Side chains at the interface between a nanobody and a Streptomyces I36 protein

A tryptophan stands out on one strand of the target, a peptidase inhibitor family I36 protein from Streptomyces. The site around it includes a second stretch of strand and loops bearing prolines, glutamates and arginines. Every structure here is computed, and every binding outcome is inferred from those structures without any measurement.

Target sequence: MGALSAGAGVAPPQAVAGPRLGDCAAGELCLWPDARFRGERREYALREVSIGSCKRLPGHAGAESFANRTGRPVTVYESAECAETREFHTHPSGSWTPEGAYRVRAFKVWER

Starting nanobody sequence: DVQLVESGGGLVQAGGSLRLSCAASGFTKNIYWQYWGRQAPGKGREWVSGIKWSSGQTAYASSVKGRFTISRDNAKNTLYLQMNNLKPEDTALYYCAREVFRGRQALSYWGQGTQVTVSS

Backbone model:
């Protein structure tokens, strides 16, 4: 039987880290479900997304805060289909948005 | 052109206070968020506190809540950070930033920063 790699015993309790922009690595877009960088962070590395393609966030939560460290412009959309009939804005790399003007459900990363 | 200039940093003992200022010039309307960030040696940038231009709604990182107070003076185009009960771990380069909308573009501007050093 495959021995499960359960490790050497009970791990100690982990402290819950507060929101930290420093955890959003260079080359990544980071999004949080709640304002002020709260909740479970999602990360998208530039290599994981196609330039100009609509990337839908999973589930219904979307994001209320985000940080663009991709090195590229990122458009965030209220529409899960990146429809320009709803709200959207393009954010430069190096930007932080502690509370977006709308709940983000999708994004595109641009070359320029 | 657009400029953000921080001042008020310095050396202070633990438990002390400092007030940072960020003077802005060259900005037009459509300012959305104004915020302070910091970067300690060997660490990534950390968001500290922000204030919405229009409403004055504030937000704080958990590490500074209750000790730091962000405020603004629109007539002087200046953003402030009152830092009380300073700790050695608050030692960092502090910089201010603004998010501005121009149509469908969000623009970010930041200053060069002011050093805060907290000795024990």
């Amino acid at each position: 039987m495959g021995a499960l790699s359960a490790g050497a015993g009970v791990a100690p309790p982990q402290a819950v880290a507060g929101p930290r922009l420093g955890d959003c690595a260079a080359g990544e877009l980071c999004l949080w479900p709640d304002a002020r960088f709260r909740g479970e962070r999602r990360e998208y590395a530039l290599r994981e997304v196609s330039i100009g393609s609509c990337k839908r966030l999973p589930g219904h939560a979307g994001a209320e805060s985000f940080a663009n460290r991709t090195g590229r412009p990122v458009t965030v959309y209220e529409s899960a289909e990146c429809a320009e009939t709803r709200e959207f804005h393009t954010h430069p790399s190096g930007s932080w948005t502690p509370e977006g003007a709308y709940r983000v459900r999708a994004f595109k990363v641009w070359e320029r | 052109d657009v400029q953000l200039v921080e001042s008020g940093g310095g050396l202070v003992q633990a438990g002390g206070s400092l007030r940072l200022s960020c003077a802005a010039s060259g900005f037009t309307k459509n300012i959305y968020w104004q915020y302070w960030g910091r970067q300690a040696p060997g660490k990534g940038r950390e968001w500290v506190s922000g204030i919405k231009w229009s409403s004055g709604q504030t937000a704080y990182a958990s590490s500074v809540k209750g000790r730091f107070t962000i405020s603004r003076d629109n007539a002087k185009n200046t953003l402030y950070l009152q830092m009380n009960n300073l700790k050695p771990e608050d030692t960092a380069l502090y910089y201010c930033a603004r998010e501005v909308f121009r149509g469908r573009q969000a623009l970010s501007y930041w200053g060069q920063g002011t050093q805060v050093t907290v000795s024990s």

Numbering runs sequentially along each chain, with no antibody scheme. In the starting design, binder Y35, R45 and W47 rest against that tryptophan, target W96. The binder's CDR1 and CDR2 loops meet the target loop around E99, while CDR3 follows target residues E87 to H91. The binder also has an E99 of its own, in CDR3.

Trial 1. Q57R, in CDR2, increases predicted affinity over the starting design. The glutamine hydrogen-bonds to target E99, whereas the arginine forms a salt bridge with it in a shifted pose. The new side chain also lies against target R36, but attraction to the glutamate presumably outweighs this meeting of like charges. Q57R is carried forward.

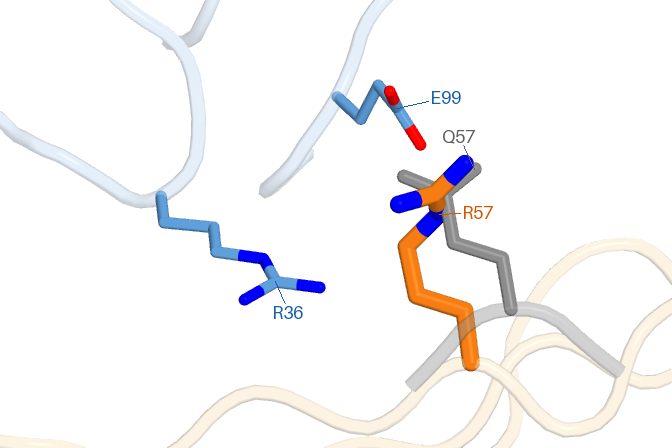
Q57R beside target R36 and E99, with the old side chain in gray, the new one in orange and target residues in blue. Dashes in these pictures mark polar contacts in a single prediction; some don't hold up in repeat predictions, and the text doesn't count them.

Trial 2. Y32R in CDR1 and R104Y in CDR3 are together computed to be unfavorable relative to the best design so far. Binder Y32 hydrogen-bonds to the backbone of target E99. Binder R104 forms a salt bridge with target E87, leans on F88 and pairs backbone to backbone with T90. The variant cannot be placed reliably, and this trial cannot divide the blame. Neither mutation is kept.

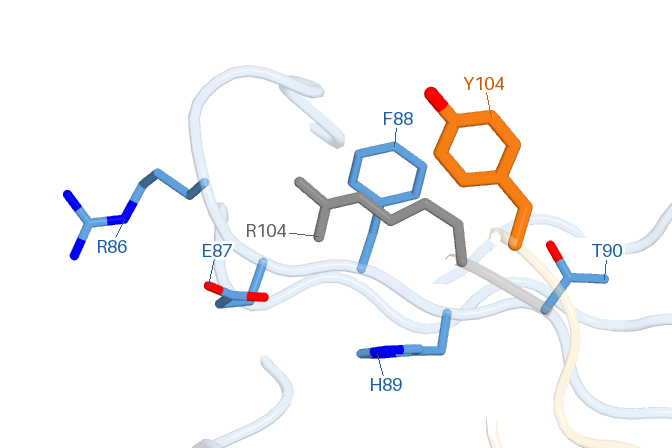
R104Y overlaid on the earlier pose, with target R86 through T90.

Trial 3. With S108G, in CDR3, the nanobody is far less likely to bind, by the model. The serine only grazes target P92 and S95, and the variant has no dependable pose, so contacts do not explain the drop. Glycine may make the loop too flexible. The serine stays.

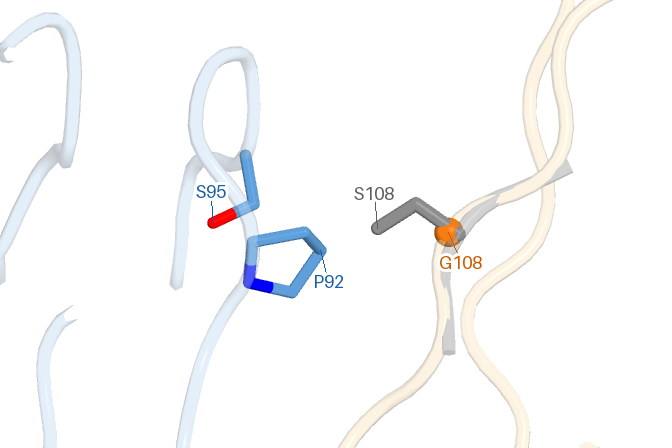
S108G on the earlier pose, near target P92 and S95.

Trial 4. W33Y in CDR1 is combined with R104S, and the predicted effect is strongly negative. Binder W33 covers target P98 and E99, and tyrosine offers a smaller ring for that job. Serine lacks the charge that pairs with target E87. The new contacts are uncertain, as is each mutation's share of the loss, and both are dropped.

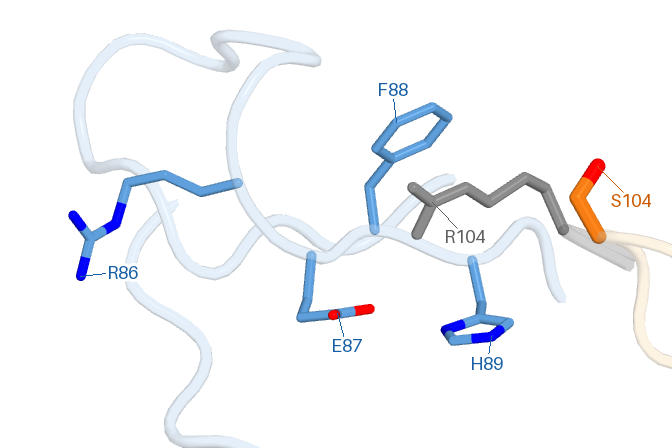
R104S superimposed on the earlier pose, with target R86 through H89.

Trial 5. R104S alone sharply decreases predicted affinity. No trustworthy pose emerges, plausibly because a short, neutral side chain can neither pair with target E87 nor cover F88. This mutation is sufficient for a large loss, which leaves the effect of W33Y unknown. The arginine remains.

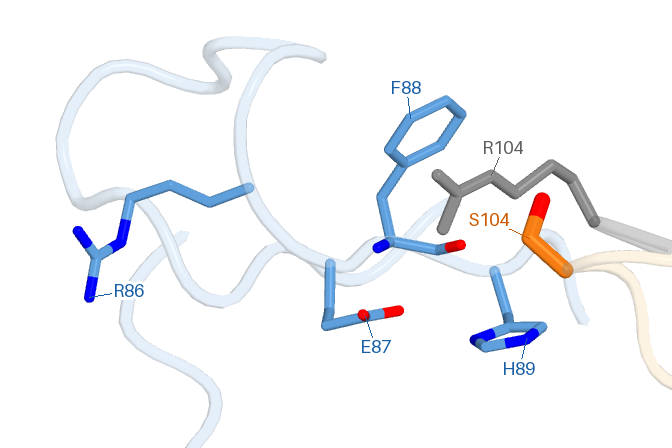
R104S beside target R86, E87, F88 and H89 in the earlier pose.

Trial 6. R104Y alone is computed to be highly unfavorable. The variant again has no reliable placement and is set aside. Tyrosine has bulk but no positive charge, suggesting that size cannot replace the salt bridge to target E87. The contacts do not explain why the loss is milder alongside Y32R in trial 2.

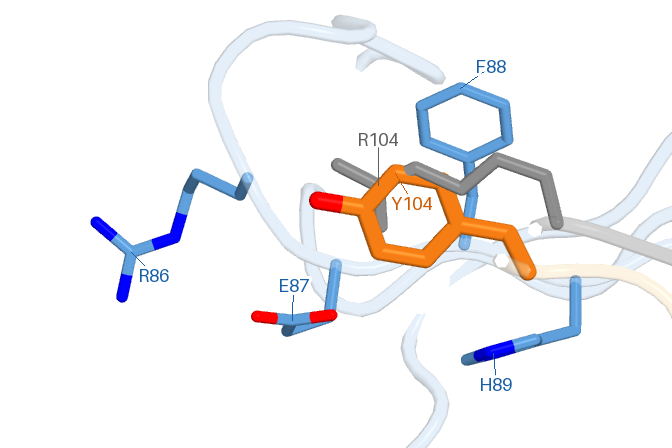
R104Y laid onto the earlier pose, near target R86 through H89.

Trial 7. For W33S together with binder E99R, the predicted effect is negative. S33 gives up the tryptophan's packing on target P98 and E99. Binder residue 99 trades a hydrogen bond to target H91 for salt bridges with target E78 and E87. These belong to a different pose, so they cannot be read as additions to the old interface. Neither mutation is retained.

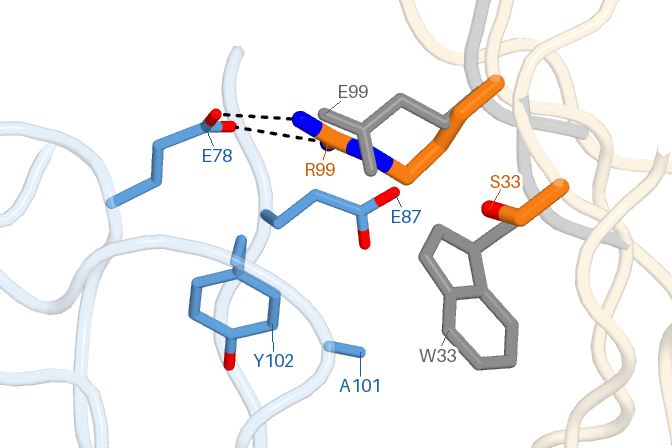
E99R and W33S, with the old binder laid onto the new pose beside target E78, E87, A101 and Y102.

Trial 8. S108L makes binding more likely, by the model. Where serine only brushes target P92 and S95, leucine settles against S95. The pose shifts, and binder A59 gains contact with target P98. A larger nonpolar side chain probably fills space that serine leaves open. S108L joins Q57R in the best design so far.

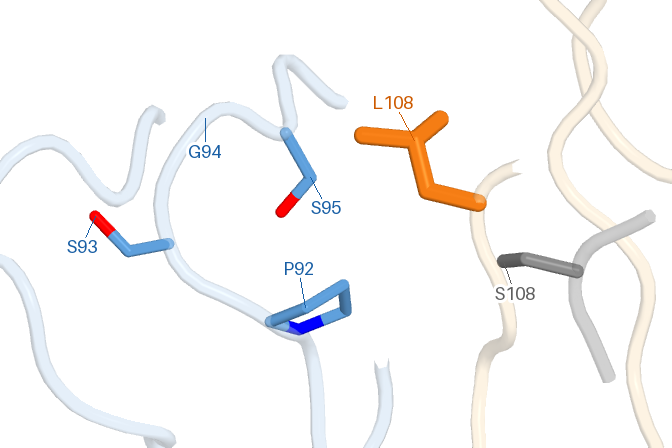
S108L with target P92, S93, G94 and S95.

Trial 9. A106V, in CDR3, is computed to be favorable. Valine preserves the backbone hydrogen bond with target T90 and the packing on H91, and it also reaches P92. That added nonpolar contact appears to outweigh losses elsewhere: the salt bridge from binder K52 to target E99, and the hydrogen bond from binder E99 to target H91. A106V is kept.

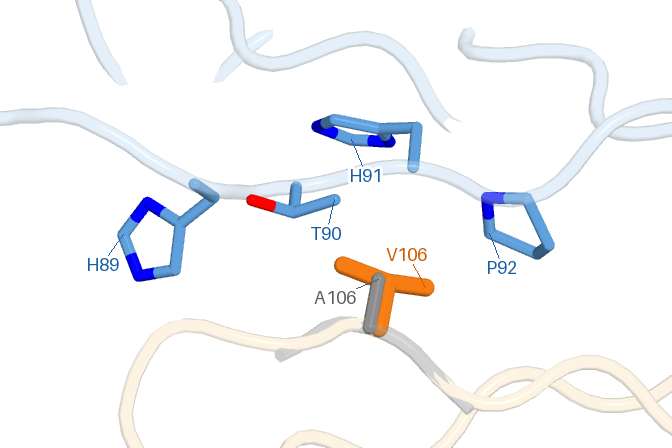
A106V alongside target H89 through P92.

Trial 10. With L108F, predicted affinity decreases. Leucine now fits against target P92, G94 and S95, while phenylalanine contacts S95 and W96 in a shifted pose. Binder Y32, Y35 and E99 gain contacts with target A101, P98 and T97, respectively, but these do not compensate. The rigid ring may suit this turn less well than leucine, which stays.

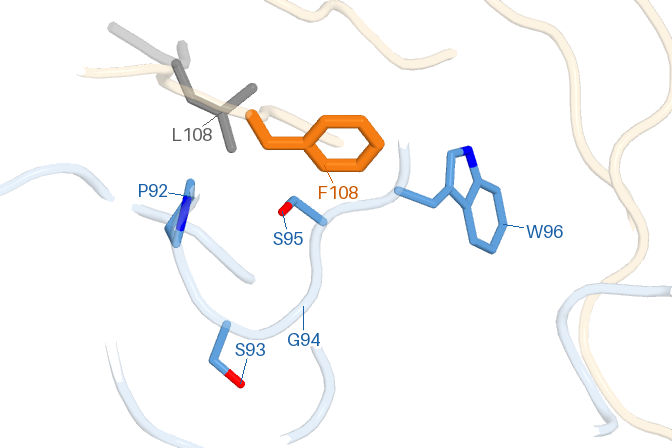
L108F with target P92 through W96.

Trial 11. R104Y is tried on the design that now carries L108 and V106, and its predicted effect is strongly negative. The arginine bridges to target E87, rests on F88 and hydrogen-bonds with the backbone at F88 and T90. The tyrosine variant yields no convincing pose, so the added packing nearby does not seem to make R104 dispensable. The mutation is dropped.

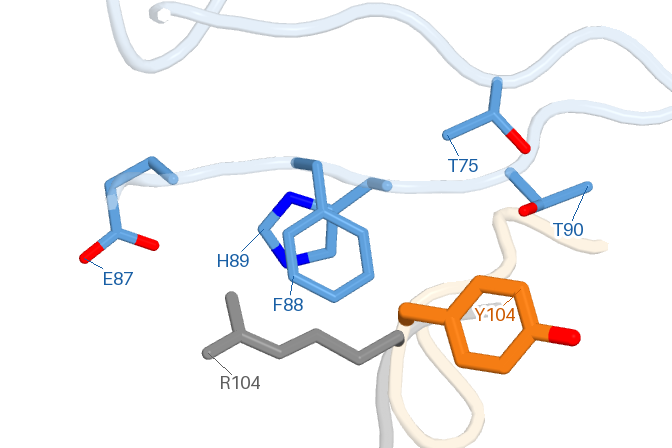
R104Y on the earlier pose, with target T75 and E87 through T90.

Trial 12. Binder E99V leaves the design much less likely to bind, by the model. The glutamate only skims target S95 and W96, and the valine has no lasting target contact in what is now a different pose. Such light contacts do not explain the loss, although a branch so near the backbone might alter the shape of CDR3. The mutation is not kept.

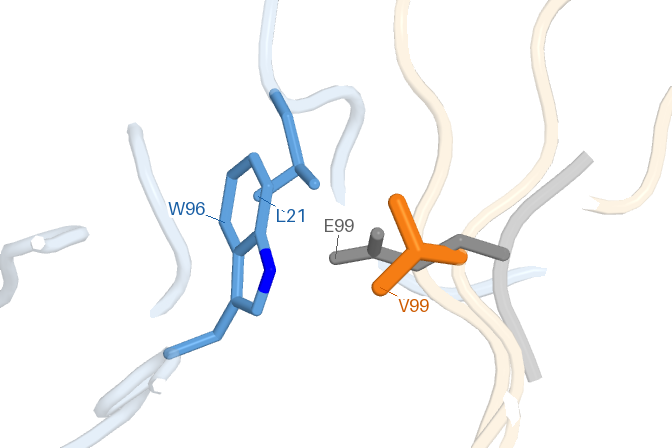
E99V, with the old binder laid onto the new pose near target L21 and W96.

Trial 13. Binder E99L and Q105Y, both in CDR3, together increase predicted affinity. Leucine lightly touches target S95, W96 and T97, while tyrosine lies against T90, which glutamine hardly reaches. The pose shifts, and binder K52 regains its salt bridge with target E99. The ring's packing may help, but neither mutation is tested alone. Both enter the best design so far.

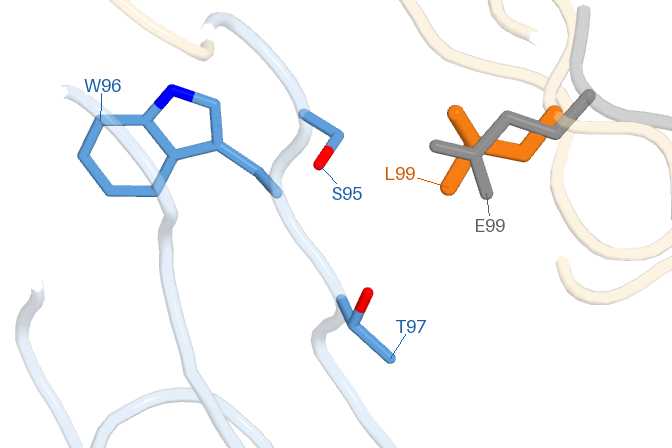
E99L, with the old binder laid onto the new pose beside target S95, W96 and T97.

Trial 14. K29F in CDR1, paired with R104S, is computed to be very unfavorable. Binder K29 has no persistent target contact, whereas R104 engages target E87, F88 and T90. The variant's placement is uncertain. Losing the arginine could account for this, as in trial 5, but that does not clear K29F. Both are discarded.

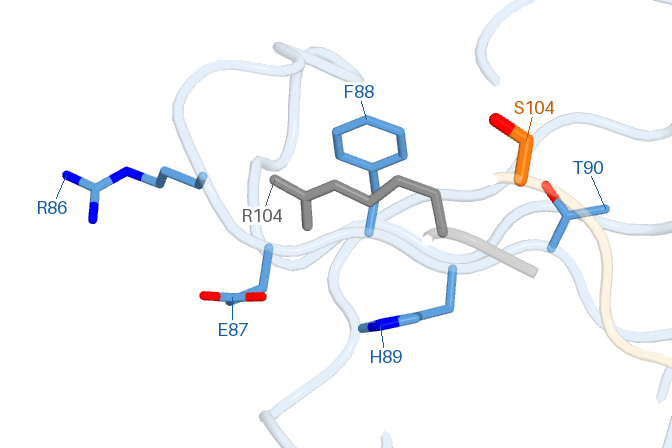
R104S overlaid on the earlier pose, beside target R86 through T90.

Trial 15. K29F by itself greatly decreases predicted affinity. The lysine has no steady partner on the target and the variant has no reliable pose, so contacts offer no explanation. One possibility is that phenylalanine disturbs CDR1, which presents binder Y32 and W33. The lysine is retained.

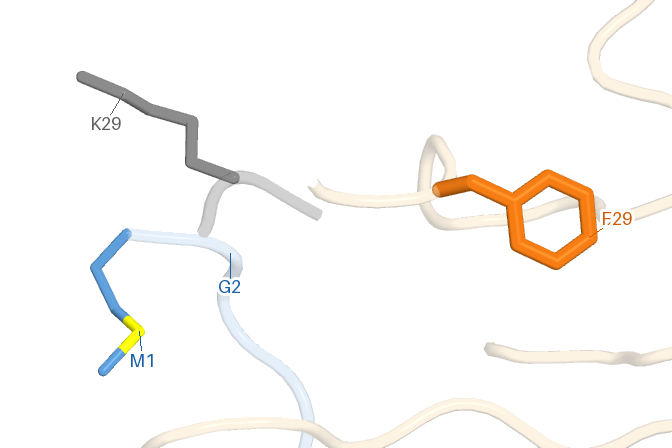
K29F laid onto the earlier pose, with target M1 and G2.

Trial 16. Y109A, at the end of CDR3, has a negative predicted effect. Neither side chain holds a contact with the target, yet the pose shifts and binder Y32 comes against target G100. The tyrosine may support CDR3 from within the nanobody, and it stays.

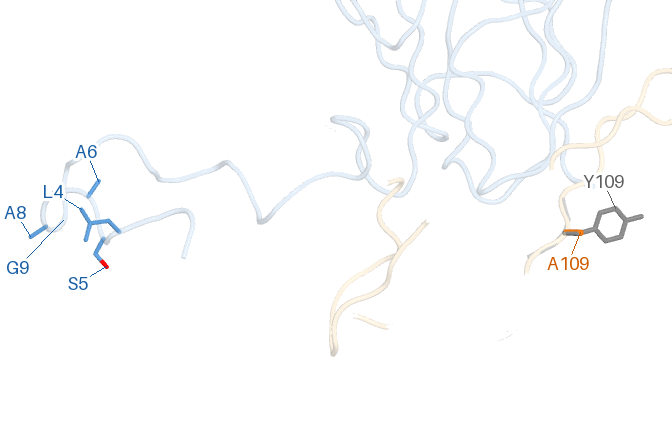
Y109A with target L4, S5, A6, A8 and G9.

The best design overall comes from trial 13 and carries Q57R, E99L, Q105Y, A106V and S108L. Its predicted binding is far more favorable than that of the starting design, and its interface is modelled with confidence.

Final sequence: DVQLVESGGGLVQAGGSLRLSCAASGFTKNIYWQYWGRQAPGKGREWVSGIKWSSGRTAYASSVKGRFTISRDNAKNTLYLQMNNLKPEDTALYYCARLVFRGRYVLLYWGQGTQVTVSS

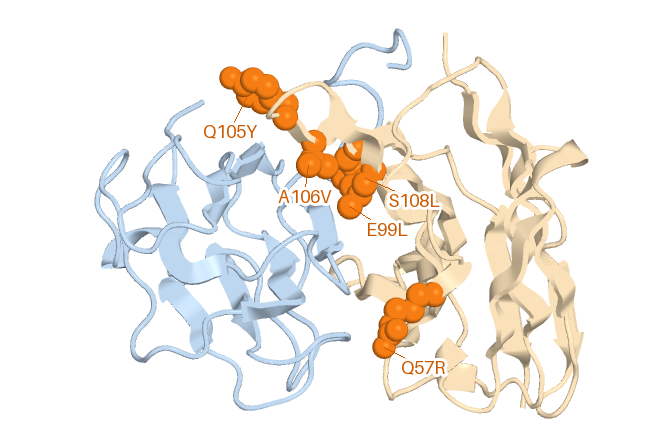
The whole final complex, with the target in pale blue, the binder in pale orange and side chains that differ from the start as orange spheres.

Against this target, the predictions favor a CDR3 whose backbone pairs with target T90 and whose arginine at 104 reaches target E87 and F88. They prefer moderate aliphatic side chains nearby: valine at binder 106 against target H91 and P92, and leucine at binder 108 by target G94. Binder L99 and Y105 are favored as a pair. Around target E99, the preferred design places the positive charges of binder K52 and R57, with the aromatic Y32 and W33 along the same target loop. Binder W47 covers target F37, W96 and P98. Of these last five binder positions, only 57 is tested alone.

The predictions disfavor serine or tyrosine at binder 104, glycine or phenylalanine at 108, valine at 99, and W33S combined with E99R. They also favor keeping binder K29 and Y109, even though neither makes steady contact with the target.